Researcher: The target is a DinB-like domain-containing protein from Bacillales, possibly just one domain of it.

Target sequence: MNHLANIKVVVPSIASTLEFYKDILQFNVLFFDDRQKAAMVEFDSGQNLLLVEDSSLDVTRWLAPSYHLVNSGERLYFRGNSSHIASVKLNEVEVTKIEKEWGDTILEVTDPNGYILSFWEGKELSFLELLEFYELAPIRLKKALEGLNERDLDLVRAPGKWSIRQTVLHMVDSDASSLAMVKFALAEPGRIFNANGYNPDTWVEGLDYQHRTIGAEVALFIAIRKHISGLLRHLPNAMDRTIQISSGPVVTVRERIRLLMSHALGHIEQILETRRIHGK

Starting 64-residue minibinder: NPYIMEFDKQVFLIRNFLSSESLDRVKILTGEAEKAVEDGELDEKKLQWFLNALFFMPKRDDER

Structure prediction before any mutation:
Amino acid sequence: MNHLANIKVVVPSIASTLEFYKDILQFNVLFFDDRQKAAMVEFDSGQNLLLVEDSSLDVTRWLAPSYHLVNSGERLYFRGNSSHIASVKLNEVEVTKIEKEWGDTILEVTDPNGYILSFWEGKELSFLELLEFYELAPIRLKKALEGLNERDLDLVRAPGKWSIRQTVLHMVDSDASSLAMVKFALAEPGRIFNANGYNPDTWVEGLDYQHRTIGAEVALFIAIRKHISGLLRHLPNAMDRTIQISSGPVVTVRERIRLLMSHALGHIEQILETRRIHGK
Amino acid sequence: NPYIMEFDKQVFLIRNFLSSESLDRVKILTGEAEKAVEDGELDEKKLQWFLNALFFMPKRDDER
Repeated sequence: MNHLANIKVVVPSIASTLEFYKDILQFNVLFFDDRQKAAMVEFDSGQNLLLVEDSSLDVTRWLAPSYHLVNSGERLYFRGNSSHIASVKLNEVEVTKIEKEWGDTILEVTDPNGYILSFWEGKELSFLELLEFYELAPIRLKKALEGLNERDLDLVRAPGKWSIRQTVLHMVDSDASSLAMVKFALAEPGRIFNANGYNPDTWVEGLDYQHRTIGAEVALFIAIRKHISGLLRHLPNAMDRTIQISSGPVVTVRERIRLLMSHALGHIEQILETRRIHGK
Repeated sequence: NPYIMEFDKQVFLIRNFLSSESLDRVKILTGEAEKAVEDGELDEKKLQWFLNALFFMPKRDDER
């Protein structure tokens, strides 16, 4: 079993940091090299993190080539078992529990060095549960936009973030970019499909999101969701139908719909946060 | 190998939501997973390691 980390974290003191990760969060300590001031911890199985005191230290022997150095303000993301972390003594840490409407849970814990650890537990959804949340997004989008005037659409939650306008137009184009693939999988299960990738940042510029009205595009989003939802409810075994991506994986309709559902509801949360910040 | 197929599927599902920097890292990560297949080392536990590494990648939406 390789002791390679995909995350490198700079900390002031490994010894004090290990007390928190090992004794409070119940991470496994894979090693601690006091001479080189490096340690590796593991959350559950396969989520390894390399702690160093000096970012210039040559620790490449312990890092996966794809590793990520955590930057100031970034979260450390961990998959699964948020109930494991929920057993942590709350009076010794800052703990936040976030529950998504569809049942995903997030537990966030701030370490003594100020890094935010974000533990995500996914919820498996039945066909009807997934479909209901997929259908919810157009309803929530209309509600989230109620009462905004044209100038309000240019509000941002923070410098450098997308405006409400840009977020809405992105949601529409994200759905539109998946539409053909979903319909081919439904109509011709198992066929080979030549997928086009798209870069949302390129589309923000190329389709001039900053200067466009959103009315037709909101109507398109609602229509896409209604159309696909109707197909999913009507066709037998719709969510289990597949597409063979040319020179790529087999993908189910369920997997694509799950992604589109959480993506859209997540962007609606961003719209609502922007409104809250600006008192709108 | 069913594990590499699952990894490739997860990459495909999320690739349009990743930042450009993350996409470059995913190419490297994919090479690591392919190496693990060549070495006969890609099992369920190792797959979870690769999926976790993919999950850690900065998302475009988180940056915007």

Where does the binder sit?

Modeller: Its helix 1 lies against target M181, Y198 and the stretch from I245 to H263. Helix 2 meets the target's P65–H68 loop region, while helix 3 covers target L4–I7 and the Y77–R79 strand. All structures and binding outcomes here come from computation, not experiment. Each mutant is compared with the template, the best binder so far.

Researcher: Does L51→N leave binding intact?

Modeller: Yes, predicted binding is essentially untouched. The leucine rests against target R79, whereas asparagine hydrogen-bonds to it through the backbone. Binder Q48 loses its own bond to R79, so the changes may offset each other. The template stays.

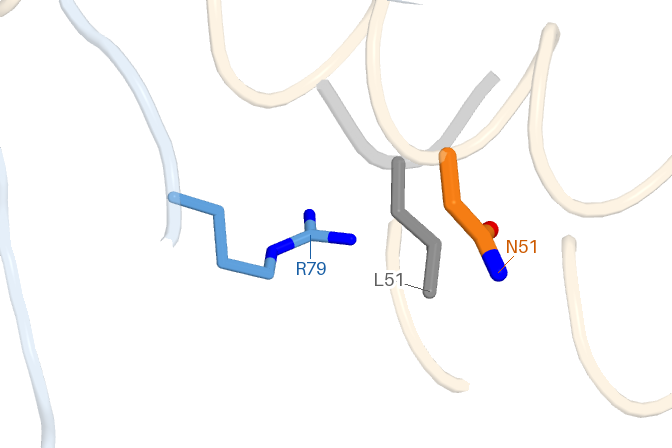
L51→N beside target R79, with the old side chain gray, the new one orange and target residues blue. In every panel, a dashed line is a polar contact in that particular model; the text counts only contacts that most of the models share.

Researcher: Claim: L13→S makes a better binder than the template. Agree or disagree?

Modeller: Disagree; it is predicted to be about equal. Leucine lies against target E255 and L259, while the small serine only grazes R256 and L259. That packing seems dispensable, but the template keeps leucine.

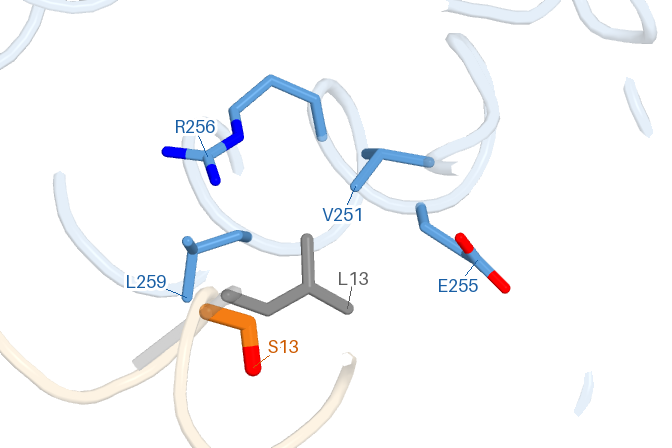
L13→S with target V251, E255, R256 and L259.

Researcher: Does the R25→K + W49→F mutant bind less or more avidly than the template?

Modeller: Far more avidly in the prediction, and it becomes the template. In helix 2, lysine keeps arginine's hydrogen bond to the target Y67 backbone but gives up H68. In helix 3, phenylalanine retains target L4, N6 and A64, trades G46 for A5, and bonds to N6 through its backbone. Binder S20 also gains hydrogen bonds to target N199 and D201. The smaller side chains may let the binder settle differently, but neither can be credited alone.

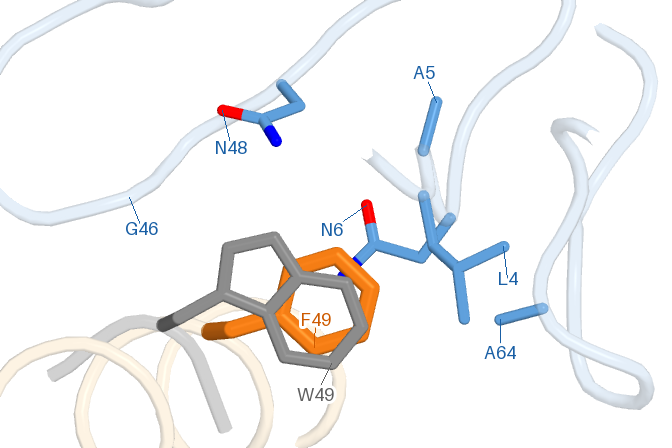
W49→F with target L4, A5, N6, G46, N48 and A64.

Researcher: Quick question: does L13→I + K25→R improve binding?

Modeller: No, modelled binding stays about the same. Isoleucine keeps target E255 but loses L259, while arginine adds contacts with target S66 and H68. Neither is carried forward.

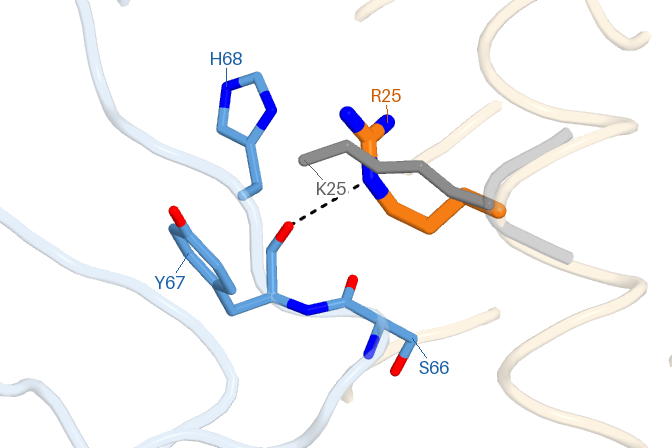
K25→R with target S66, Y67 and H68.

Researcher: Does M5→L + N16→D + V37→A + D62→S leave binding intact?

Modeller: Yes, and it improves predicted binding, giving a new template. Aspartate in helix 1 keeps asparagine's contacts with target Y198, and its negative charge adds a salt bridge to target R256. Serine near the binder's tail loses bonds to target R157 and K161 but still reaches Q270. Positions 5 and 37 have no steady contact before or after. The bridge is a plausible contributor, though the gain belongs to the group.

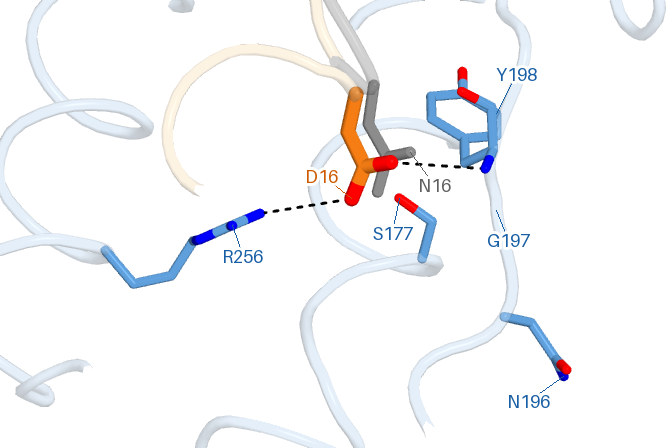
N16→D with target S177, N196, G197, Y198 and R256.

Researcher: Claim: K25→R + D39→E beats the template. Agree?

Modeller: Disagree; it is predicted to bind far worse and is dropped. Arginine keeps the target Y67 and H68 contacts and adds a hydrogen bond to H68. Position 39 has no steady contact with either acid. Binder K9, F12 and F56 each lose a contact, but others form, so the contacts don't explain a fall this large.

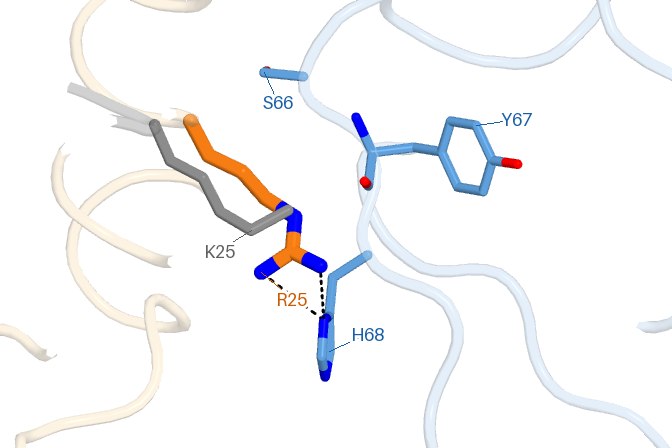
K25→R beside target S66, Y67 and H68.

Researcher: Is P58→H less or more avid than the template?

Modeller: More avid, as computed, so it takes over as template. Proline has no steady contact, and histidine merely brushes target L259. Binder F12 shifts from target A195 and P249 to F193 and I243, while binder D16 loses its salt bridge. Proline strains helices, so removing it from helix 3 may help indirectly.

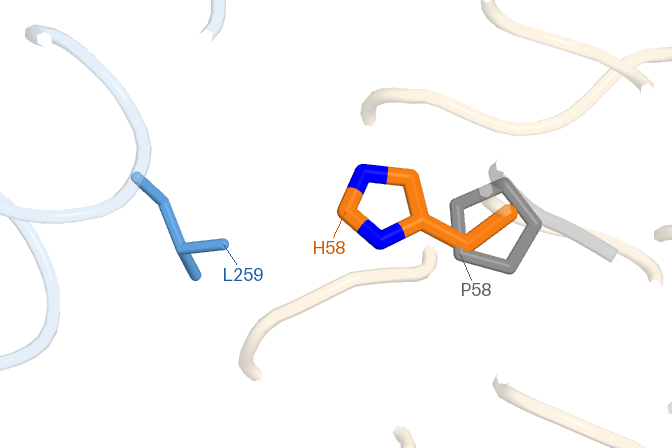
P58→H near target L259.

Researcher: Does D16→L make it bind better?

Modeller: No, expected binding is about the same. Leucine loses the hydrogen bond to the target Y198 backbone but lies against Y198 and R256. Nonpolar contact may make up for the bond. The template keeps aspartate.

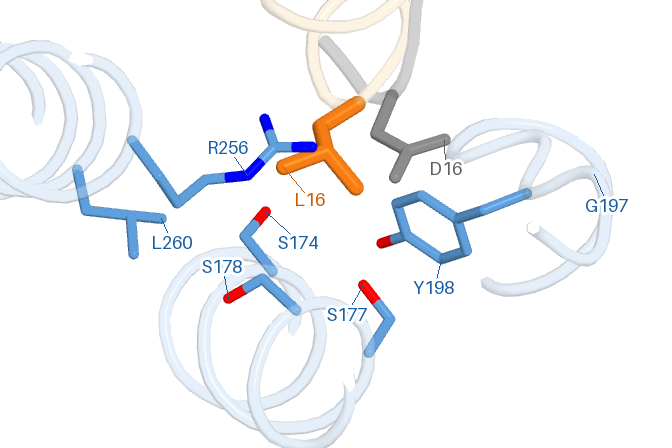
D16→L with target S174, S177, S178, G197, Y198, R256 and L260.

Researcher: Does binding survive D8→N + R15→E + D16→G + K25→R?

Modeller: Yes, essentially unchanged in the prediction, so the template stands. Position 8 still touches target P249, and position 15 barely reaches the target with either charge. Glycine gives up the bond and most contact with target Y198, while arginine adds a bond to target H68. Unless the others compensate, position 16 hardly needs a side chain.

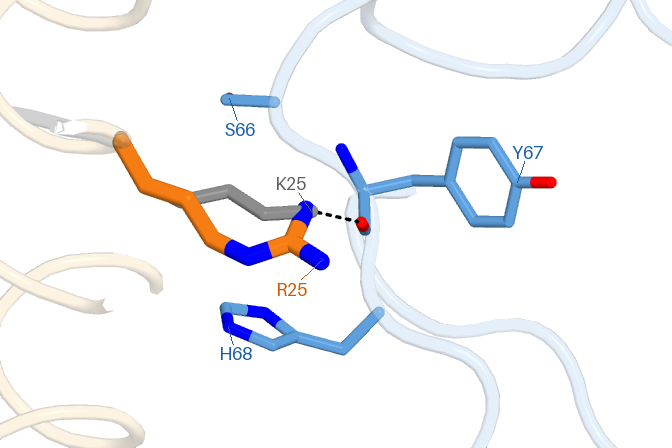
K25→R against target S66, Y67 and H68.

Researcher: Claim: L5→F + E32→M is a better binder. Agree?

Modeller: Disagree; the two are modelled as about equal, and the template is retained. Phenylalanine adds target P249 to leucine's G248 contact. Methionine in helix 2 stays against target P65 but cannot replace glutamate's hydrogen bonds to S66. Either those matter little or the changes cancel.

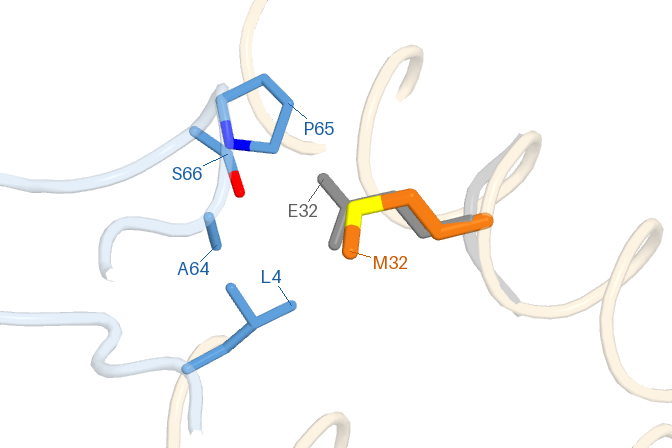
E32→M with target L4, A64, P65 and S66.

Researcher: Does L5→M + Q48→E + F49→W + R60→K bind less or more avidly?

Modeller: Equally avidly, by prediction, so none is adopted. Methionine extends to target P249, and glutamate turns a hydrogen bond with target R79 into a salt bridge. Tryptophan bonds to the target L4 backbone in place of N6. Lysine still touches target Y77 and H68 but loses the H68 bond. Even the added charge pair brings no net gain in this company.

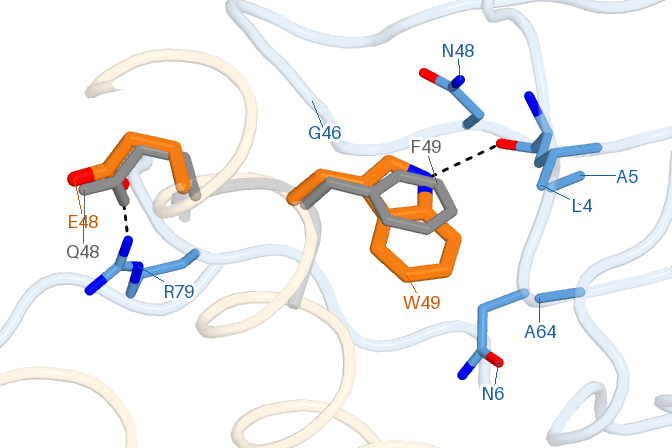
F49→W and Q48→E with target L4, A5, N6, G46, N48, A64 and R79.

Researcher: Quick question: does L13→N + L51→Q raise binding?

Modeller: No, computed binding stays about level. Asparagine keeps target L259 but loses V251, E255 and R256. Position 51 only skims target R79 either way. Both positions again seem to tolerate polar residues, and the template remains.

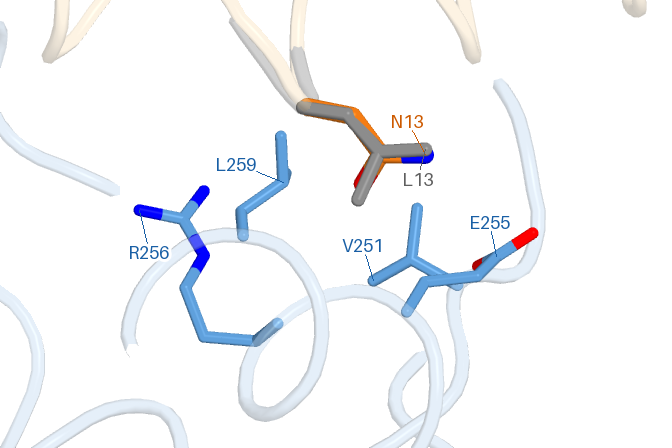
L13→N with target V251, E255, R256 and L259.

Researcher: Does F49→W alone leave binding intact?

Modeller: Yes, with no real predicted change. Tryptophan swaps target A5 for G46 and donates a hydrogen bond to the L4 backbone, while the N6 bond goes. Either ring apparently fits, so phenylalanine alone is unlikely to explain the earlier large gain. It stays in the template.

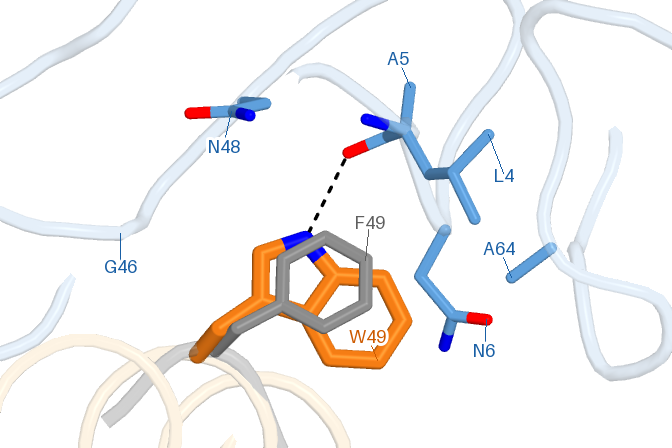
F49→W among target L4, A5, N6, G46, N48 and A64.

Researcher: Claim: R60→Q improves on the template. Agree?

Modeller: Disagree; it is expected to bind about equally and is not kept. Glutamine stays against target Y77 but loses the hydrogen bond to target H68, which binder K25 picks up. Positive charge seems unnecessary here.

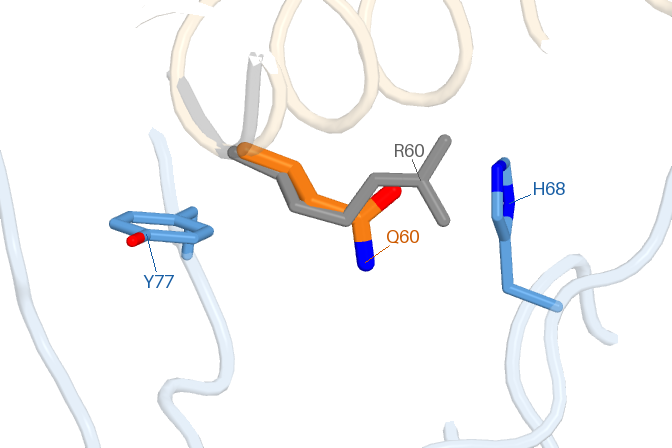
R60→Q with target H68 and Y77.

Researcher: Is L5→Y + I28→N less or more avid?

Modeller: Equally avid in the model, leaving the template unchanged. Tyrosine touches target P249 instead of G248. Asparagine loses isoleucine's packing against target P65 and S66, and binder N52 rearranges its hydrogen bonds. The helix 2 packing may be expendable, unless these changes mask its loss.

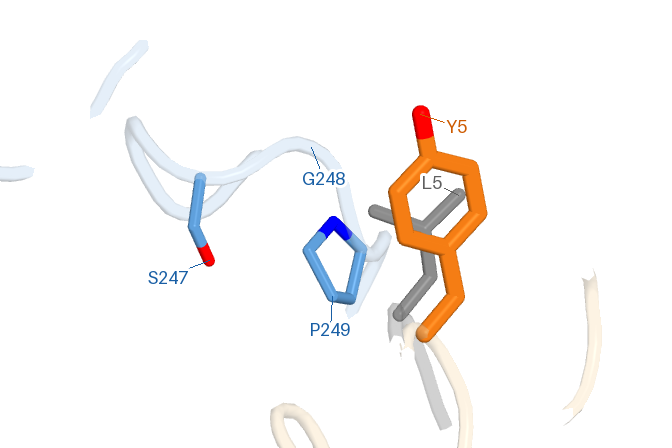
L5→Y with target S247, G248 and P249.

Researcher: Does D16→M make it bind better?

Modeller: No, predicted binding stays about the same. Methionine loses the hydrogen bond to target Y198 but spreads across S174, S178, Y198 and R256. As with leucine, filling more space earns nothing overall, and aspartate remains.

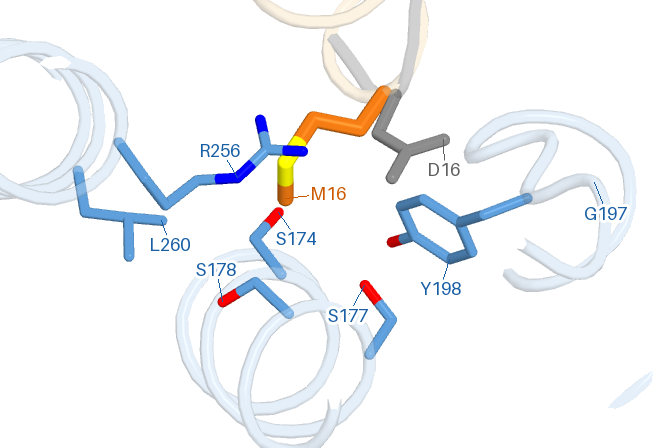
D16→M with target S174, S177, S178, G197, Y198, R256 and L260.

Researcher: Which design is best overall?

Modeller: The one carrying M5→L + N16→D + R25→K + V37→A + W49→F + P58→H + D62→S. It is predicted to bind far better than the start, with a confidently modelled interface.

Final sequence: NPYILEFDKQVFLIRDFLSSESLDKVKILTGEAEKAAEDGELDEKKLQFFLNALFFMHKRDSER

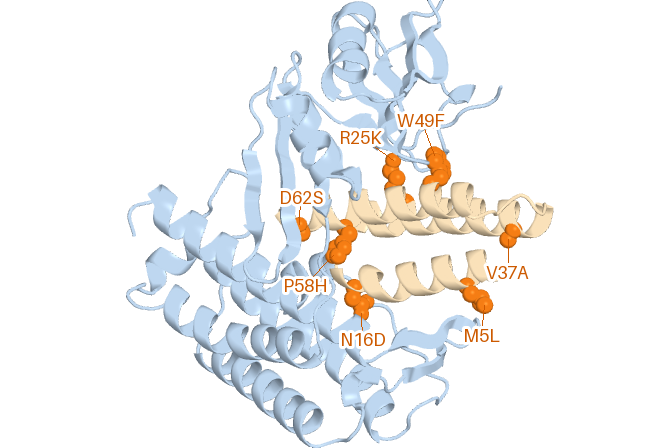
The final complex, with the target pale blue, the binder pale orange and side chains that differ from the start as orange spheres.

Researcher: What does this target want from a binder?

Modeller: The predictions favor aromatic side chains on helices 1 and 3. Binder F12 sits among target M181, F193, I243, I245 and V251, and binder F17 against L259, L260 and H263. Binder F55 covers target Y77–R79 and W120, while binder F56 meets I7, H68, V70 and Y77. No mutant alters these four, so their importance is inferred from contacts. Position 49 takes phenylalanine or tryptophan.

Polar residues complete the interface: binder K9 pairs with target E255, binder S20 bonds to N199 and D201, and binder N52 to G46 and R79. Binder positions 5, 13, 16, 51 and 60 look tolerant, and extra bulk at 5 or 16 brings no predicted gain.

The predictions favor histidine over proline at 58 and argue against K25→R + D39→E, although arginine at 25 is tolerated in other combinations.